# A minibinder for an exposed tryptophan on a ParB domain protein

A tryptophan juts from a helix of the target, with an arginine about one turn away on either side. The target is a ParB N-terminal domain-containing protein from an Anaerolineae bacterium, and the binder has 64 residues and two helices. The structures here are computed, so every effect on binding is a prediction, not a measurement.

Target: MNVYQQVANNQRLAGNFTHGELAETERLFAQFKRRGLWEGVRGWASRRSAALTDLGSAVGTKTDLTSSNEGTQTVPLEKITGTLERNRTYDFDSNFRPTSDRTKERWMAVATLFRRGRTIAPIDLIQYGQRYFVVDGHHRVSVAKALGWDSLQANVTMIS

Starting binder: MSEFNEEEEKKYEEVYEEAKKMEKRLDKAVGTPEYKKLDEELYEFMVKGAKEIKKLREEREAAA

Here is the predicted structure of the unmutated complex.
């Protein structure tokens, strides 16, 4: 068997998932997505937004904002309620639950790392007031919430 | 209208309770060939329930 055949034969291993890990993270994704769908029904009926709040909307027309590097902190997930990237509002609801299968593969990959007990690199957040907005790490926030975590390590930039 | 009325709430709870029963069957199918089909059926059932609640709300709003 040549090297190219060996790589092709190990396509599942190149994805770095076992059958058991794939099944469990797929179940977790599906469960969390269903929770978002169903809780969204009440939000839709109450005219609450189903999508994440982007930072621009939260700041509005305010001027003279300043920024400061607050370093790496442990941040409660309940305070992480928005995103810098407007495009992420199409992938996740306001509680960071997946709203489609578009990001399923990436979500499952991140969830596998959490379940393996791997060190999770700090996410990147912007703090505005009492709320935190994700710059990088949307999938890590979503997975952490699905697993029932209370907090994540984050590199925080405060604006005011 | 920002809240469910009694009919909408009853439907919401009925769909939720049936979905939980379907989820138990799905969990037992983890790792089998049937898992994907059951997962799709559960999701579609919940989407159908959501659409029915939307229709009830729309009928109430049209009558208001």
């Amino acid at each position: 068997m040549n090297v190219y055949q060996q790589v092709a034969n190990n396509q599942r291993l190149a994805g770095n998932f076992t059958h058991g890990e794939l099944a469990e993270t797929e179940r977790l994704f599906a469960q969390f997505k269903r929770r978002g769908l169903w809780e969204g029904v009440r939000g839709w009926a109450s005219r609450r937004s189903a999508a994440l709040t982007d930072l621009g909307s939260a700041v509005g027309t305010k001027t003279d904002l300043t920024s400061s590097n607050e370093g790496t902190q442990t941040v409660p997930l309940e305070k992480i309620t928005g995103t810098l990237e407007r495009n992420r509002t199409y992938d996740f609801d306001s509680n960071f639950r997946p709203t489609s299968d578009r990001t399923k593969e990436r979500w499952m990959a991140v969830a596998t790392l959490f379940r393996r007990g791997r060190t999770i690199a700090p996410i990147d957040l912007i703090q505005y007031g009492q709320r935190y907005f994700v710059v990088d790490g949307h999938h890590r926030v979503s997975v952490a919430k699905a697993l029932g975590w209370d907090s994540l390590q984050a590199n925080v930039t405060m604006i005011s | 209208m920002s809240e469910f009325n009694e009919e909408e709430e009853k439907k919401y709870e009925e769909v939720y309770e049936e979905a939980k029963k379907m989820e138990k069957r799905l969990d037992k199918a983890v790792g089998t060939p049937e898992y994907k089909k059951l997962d799709e059926e559960l999701y579609e059932f919940m989407v159908k329930g959501a659409k029915e609640i939307k229709k009830l709300r729309e009928e109430r709003e049209a009558a208001a």

The tryptophan is target W38, flanked by R34 and R42. Each step swaps binder residues in the best design so far and is compared with that design.

## The face around target E26 and R34

Problem 1. What happens with E9K in binder helix 1, plus Y35F and Y43R in helix 2?

Solution. This design is predicted to bind more weakly and is dropped. Binder position 9 loses its salt bridge to target R42, which would repel a lysine. Position 43 gives up packing against target K33 and L37, merely grazing L37. Binder F35 keeps target E26 and R27 and adds A30, but the three effects cannot be separated.

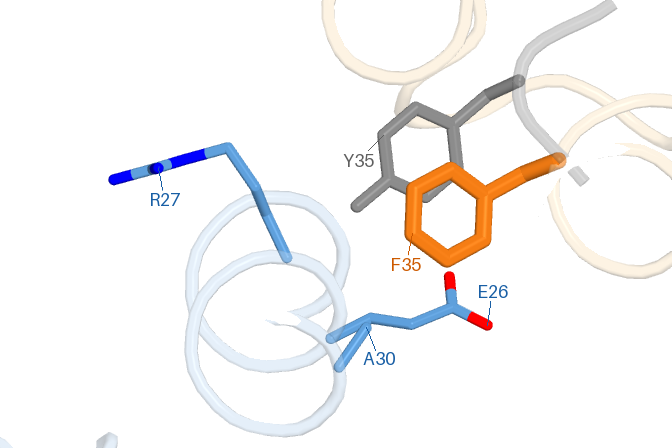
Y35F beside target E26, R27 and A30, with the old side chain gray, the new one orange and target residues blue. The close-ups each come from a single predicted structure, whose polar contacts are dashed; some don't hold up in repeat predictions, and the text doesn't count them.

Problem 2. What does K36H do in helix 2?

Solution. It is predicted to destabilize the complex and is set aside. The lysine has no lasting target contact, and the histidine only brushes target E26. These contacts do not explain the result.

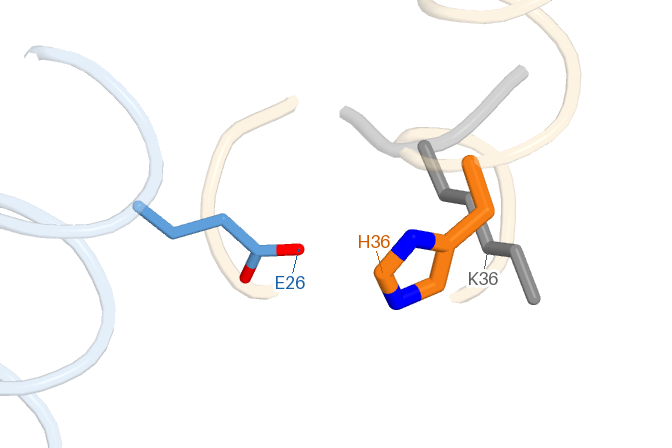
K36H near target E26.

Problem 3. How does L26Q fare in helix 1?

Solution. Predicted binding is essentially unchanged, so leucine stays. The glutamine hydrogen-bonds to target R34, which leucine scarcely reaches. An exposed hydrogen bond may simply replace one with water.

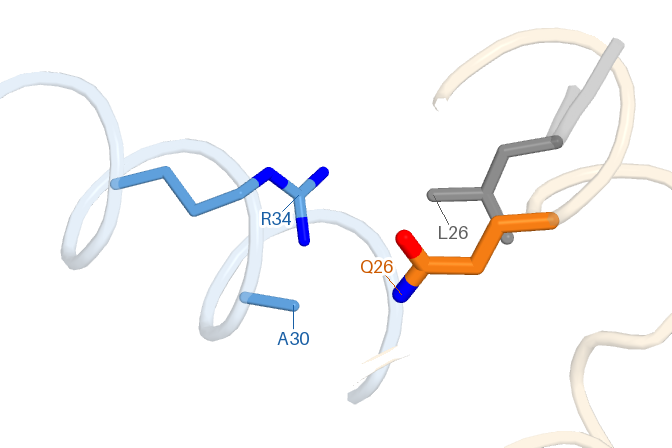
L26Q with target A30 and R34.

Problem 4. What follows from L42A in helix 2?

Solution. The binder is predicted to bind more weakly, and the swap is discarded. Leucine rests against target R34, while alanine hardly reaches it. Arginine has a hydrocarbon stem, and covering it probably helps.

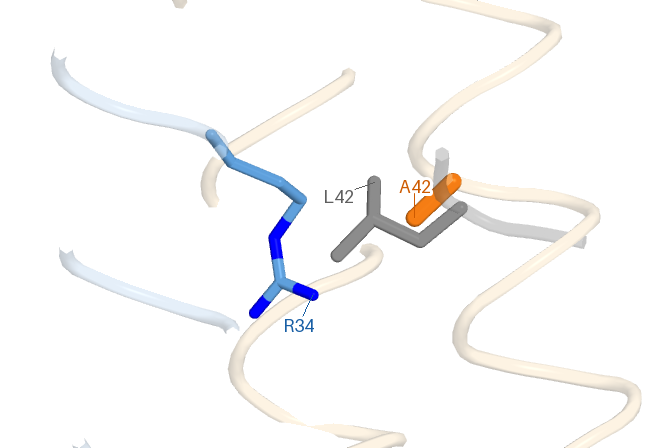
L42A beside target R34.

## The binder's ends and the target's arginines

Problem 5. What comes of S2L and E3G in the N-terminal loop, with R57H in helix 2?

Solution. Together they are predicted to stabilize the complex, and this becomes the best design so far. Binder L2 packs against target S46 and R47, replacing serine's backbone hydrogen bond to S46. Binder G3 makes a backbone-to-backbone hydrogen bond with target A45, where glutamate had no steady contact. Binder H57 loses arginine's hydrogen bond to A45 but lies against both target W44 and A45. The gain belongs to the set.

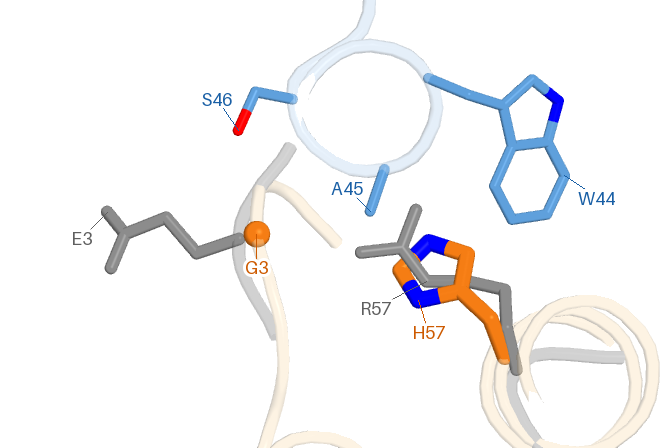
R57H and E3G with target W44, A45 and S46.

Problem 6. What about E9M in helix 1, with D39N and H57R in helix 2?

Solution. The complex is predicted to be greatly destabilized, so none is kept. Binder M9 loses the salt bridge to target R42, and N39 reduces the one with target R34 to a hydrogen bond. Binder R57 regains its bond to the backbone of target A45 but sits near the like charge of R47. Poorer charge matching is a plausible common cause.

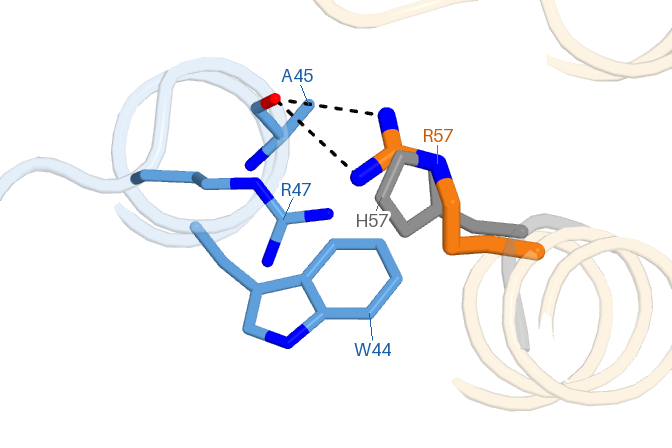
H57R with target W44, A45 and R47.

Problem 7. How do E9R and L26K in helix 1 combine with A50V in helix 2?

Solution. The design is predicted to bind far more weakly and is abandoned. No reliable bound arrangement emerges, so its contacts are unknown. The new positive charges may be repelled by target R42 and R34, and valine may crowd a spot where alanine just reaches target W38 and V41.

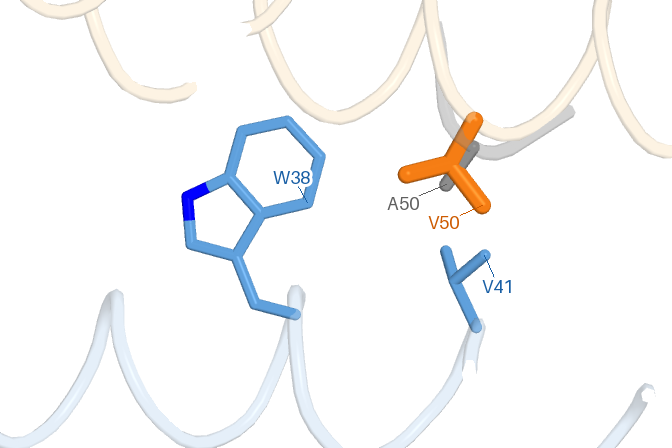
A50V with target W38 and V41.

## Around target W38 and W44

Problem 8. What is the effect of Y16L in helix 1?

Solution. Weaker binding is predicted, and tyrosine stays. Both side chains pack against target W38, but a flat ring probably suits the indole better. Elsewhere, binder H57 loses target A45, while binder E13 gains a salt bridge to target R42.

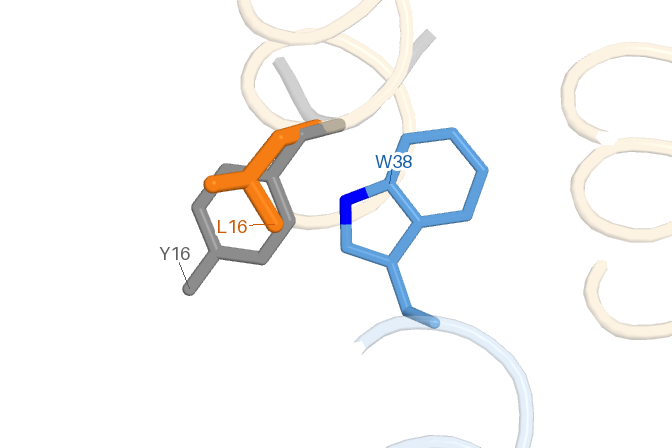
Y16L beside target W38.

Problem 9. What happens with V15T in helix 1, plus D39E and L42A in helix 2?

Solution. The trio is predicted to destabilize the complex severely and is dropped. Binder T15 leaves target W38, and binder positions 39 and 42 lose their salt bridge and packing with target R34. L42A is unfavorable alone, so the larger loss suggests that the other swaps add to it.

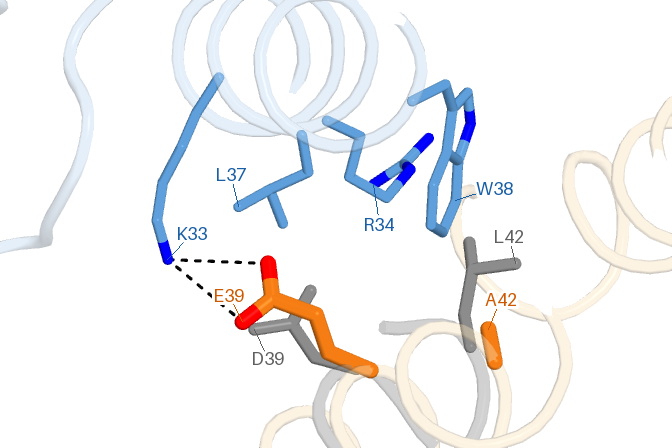
D39E and L42A with target K33, R34, L37 and W38, the old binder laid onto the new pose.

Problem 10. How does I53F fare in helix 2?

Solution. Much weaker binding is predicted, so isoleucine remains. It touches both target W38 and V41, whereas phenylalanine keeps only W38. Binder F4 also loses target R42. The rigid ring may fit this space poorly.

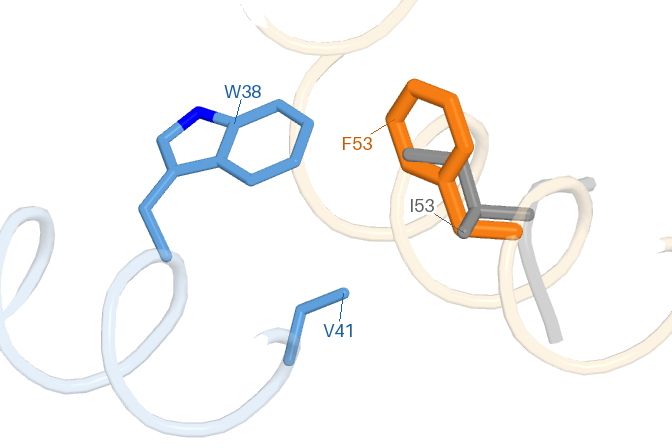
I53F with target W38 and V41.

Problem 11. What does E58A do, late in helix 2?

Solution. Predicted stability stays about level, and the swap is not adopted. Glutamate lies against target W44 and alanine does not, so this peripheral contact appears to matter little.

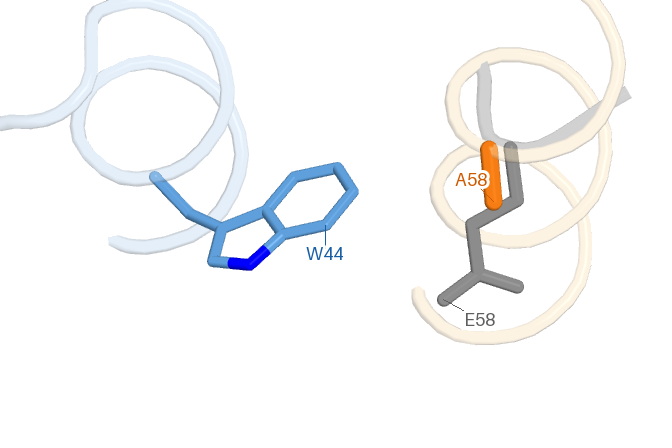
E58A near target W44.

Problem 12. What follows from V15L in helix 1?

Solution. The binder is predicted to bind far more weakly and keeps its valine. Leucine still packs against target W38, but binder Y12 loses a hydrogen bond to W38, and binder V47 leaves target L37. The extra carbon may push its neighbors out of place.

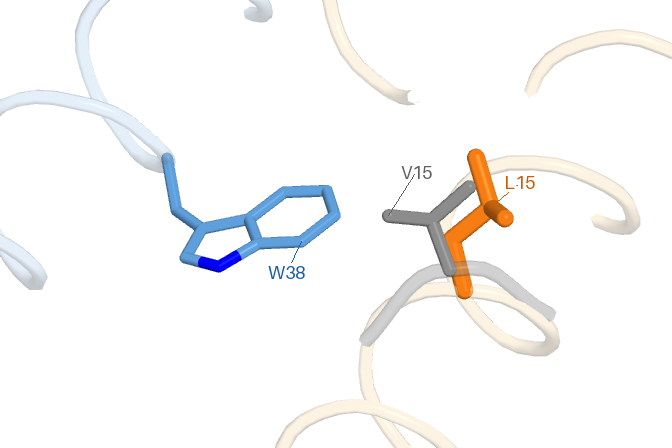
V15L beside target W38.

## The rim of the site and its links to the core

Problem 13. What comes of M1S at the N-terminus, D27N in helix 1 and Y43S in helix 2?

Solution. They are predicted to destabilize the complex strongly and are discarded. Binder N27 loses aspartate's salt bridge to target R27, and S43 no longer covers target K33 and L37. Position 1 loses only glancing contacts with target A45 and R47, so the other two swaps are likelier causes.

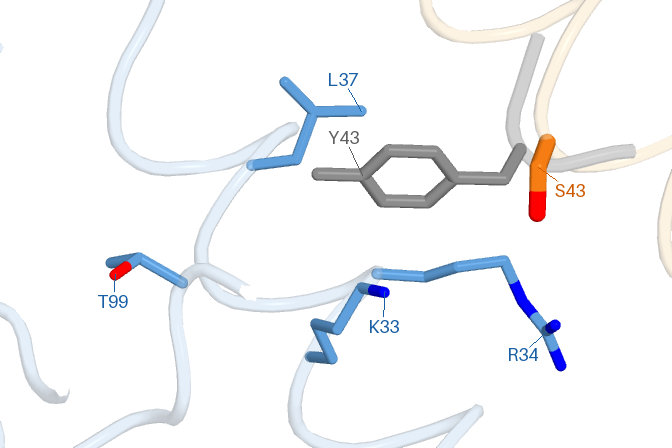
Y43S with target K33, R34, L37 and T99.

Problem 14. What about L2K and G3D in the N-terminal loop, with Y12L in helix 1?

Solution. This variant is predicted to bind much more weakly and is dropped. The binder's loop loses its packing against target S46 and R47 and its hydrogen bond to A45. Binder L12 still touches target W38 but leaves R42 and, lacking a hydroxyl, forfeits tyrosine's hydrogen bonds to W38.

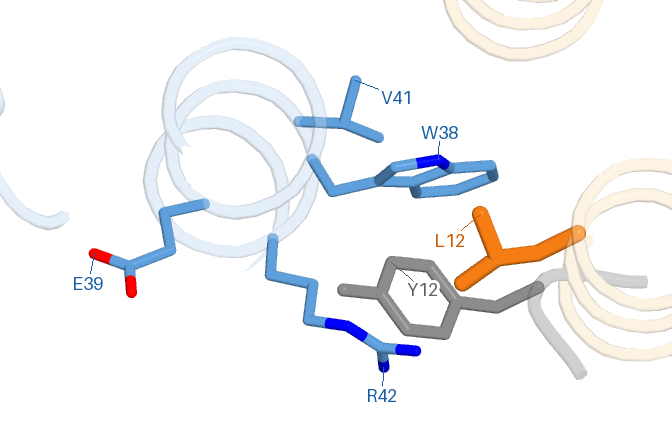
Y12L with target W38, E39, V41 and R42.

Problem 15. How do L2F in that loop, Y16E in helix 1 and K54F in helix 2 fare?

Solution. The set is predicted to destabilize the complex and is not kept. Binder F54 adds target V41 to its contact with W44. However, binder F2 leaves target S46 and R47, and E16 puts a charge against target W38 in place of a ring. Those changes may outweigh the added packing.

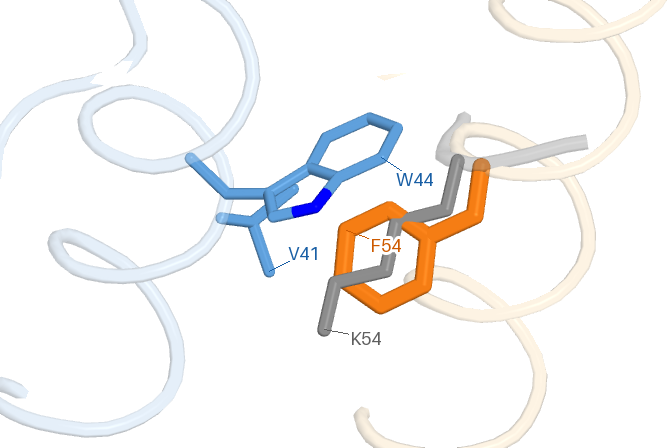
K54F with target V41 and W44.

Problem 16. What does G3D do alone?

Solution. It is predicted to bind far more weakly, so glycine stays. The backbone hydrogen bond to target A45 disappears, and aspartate only skims target S46. The original glutamate also lacks that bond, suggesting that glycine's small size or flexibility permits the close approach.

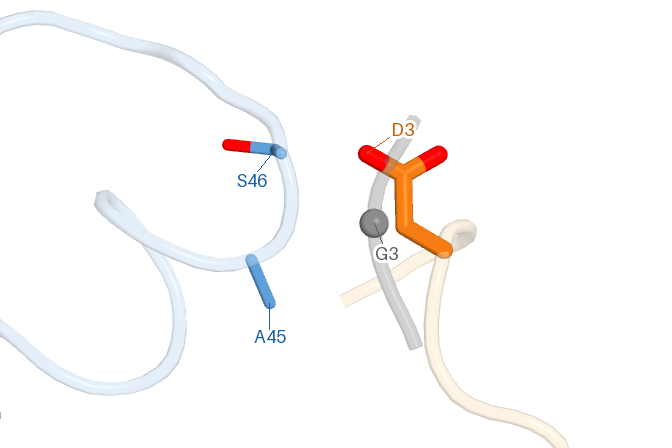
G3D with target A45 and S46.

Problem 17. What is the effect of Y35W in helix 2?

Solution. The binder is predicted to bind more tightly, and the swap is kept. Tryptophan retains tyrosine's packing against target E26 and extends to A30, although binder V47 loses target L37. The broader ring probably covers more of the target helix.

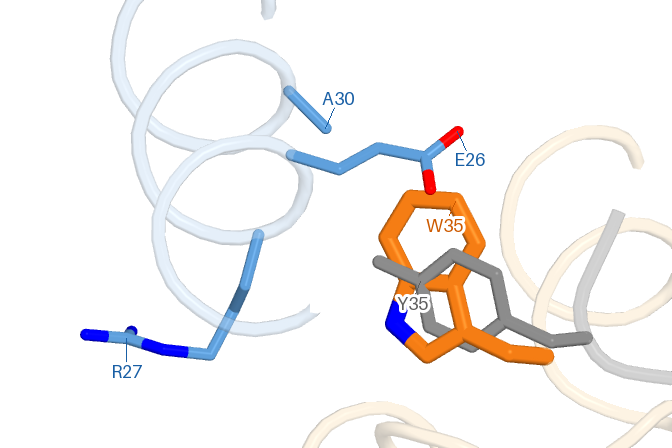
Y35W with target E26, R27 and A30.

## What this target wants from a binder

The best design overall carries S2L, E3G, Y35W and R57H. It is predicted to bind far more tightly than the start, with a confidently modeled interface.

Final binder: MLGFNEEEEKKYEEVYEEAKKMEKRLDKAVGTPEWKKLDEELYEFMVKGAKEIKKLHEEREAAA

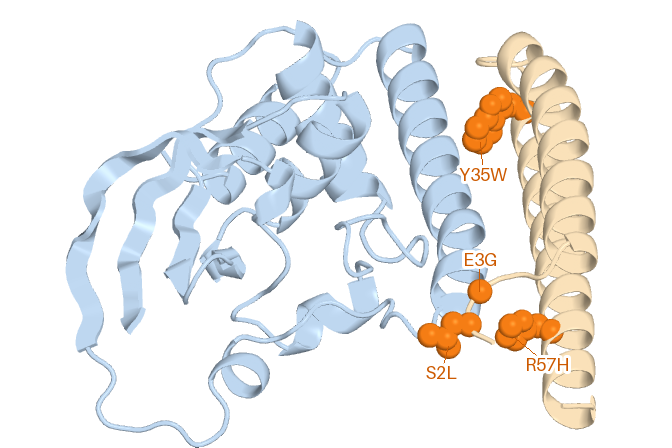
The final complex, with the target pale blue, the binder pale orange and side chains that differ from the start as orange spheres.

The predictions favor a closely fitted shell around target W38, made of binder Y12, V15, Y16, M46 and I53. Keep the rings at 12 and 16, and avoid enlarging the branched side chains at 15 and 53.

They also favor acids facing the target's arginines: binder E9 and E13 at R42, and binder E23 and D39 at R34, with binder L42 packed alongside. Avoid neutralizing or reversing these charges, though the evidence comes from combined swaps.

At one rim, the models prefer a broad ring at binder 35 over target E26 and A30, with binder Y43 covering target K33 and L37. At the other, they prefer glycine at binder 3 against target A45, accompanied by binder L2 and H57, whose separate contributions are untested.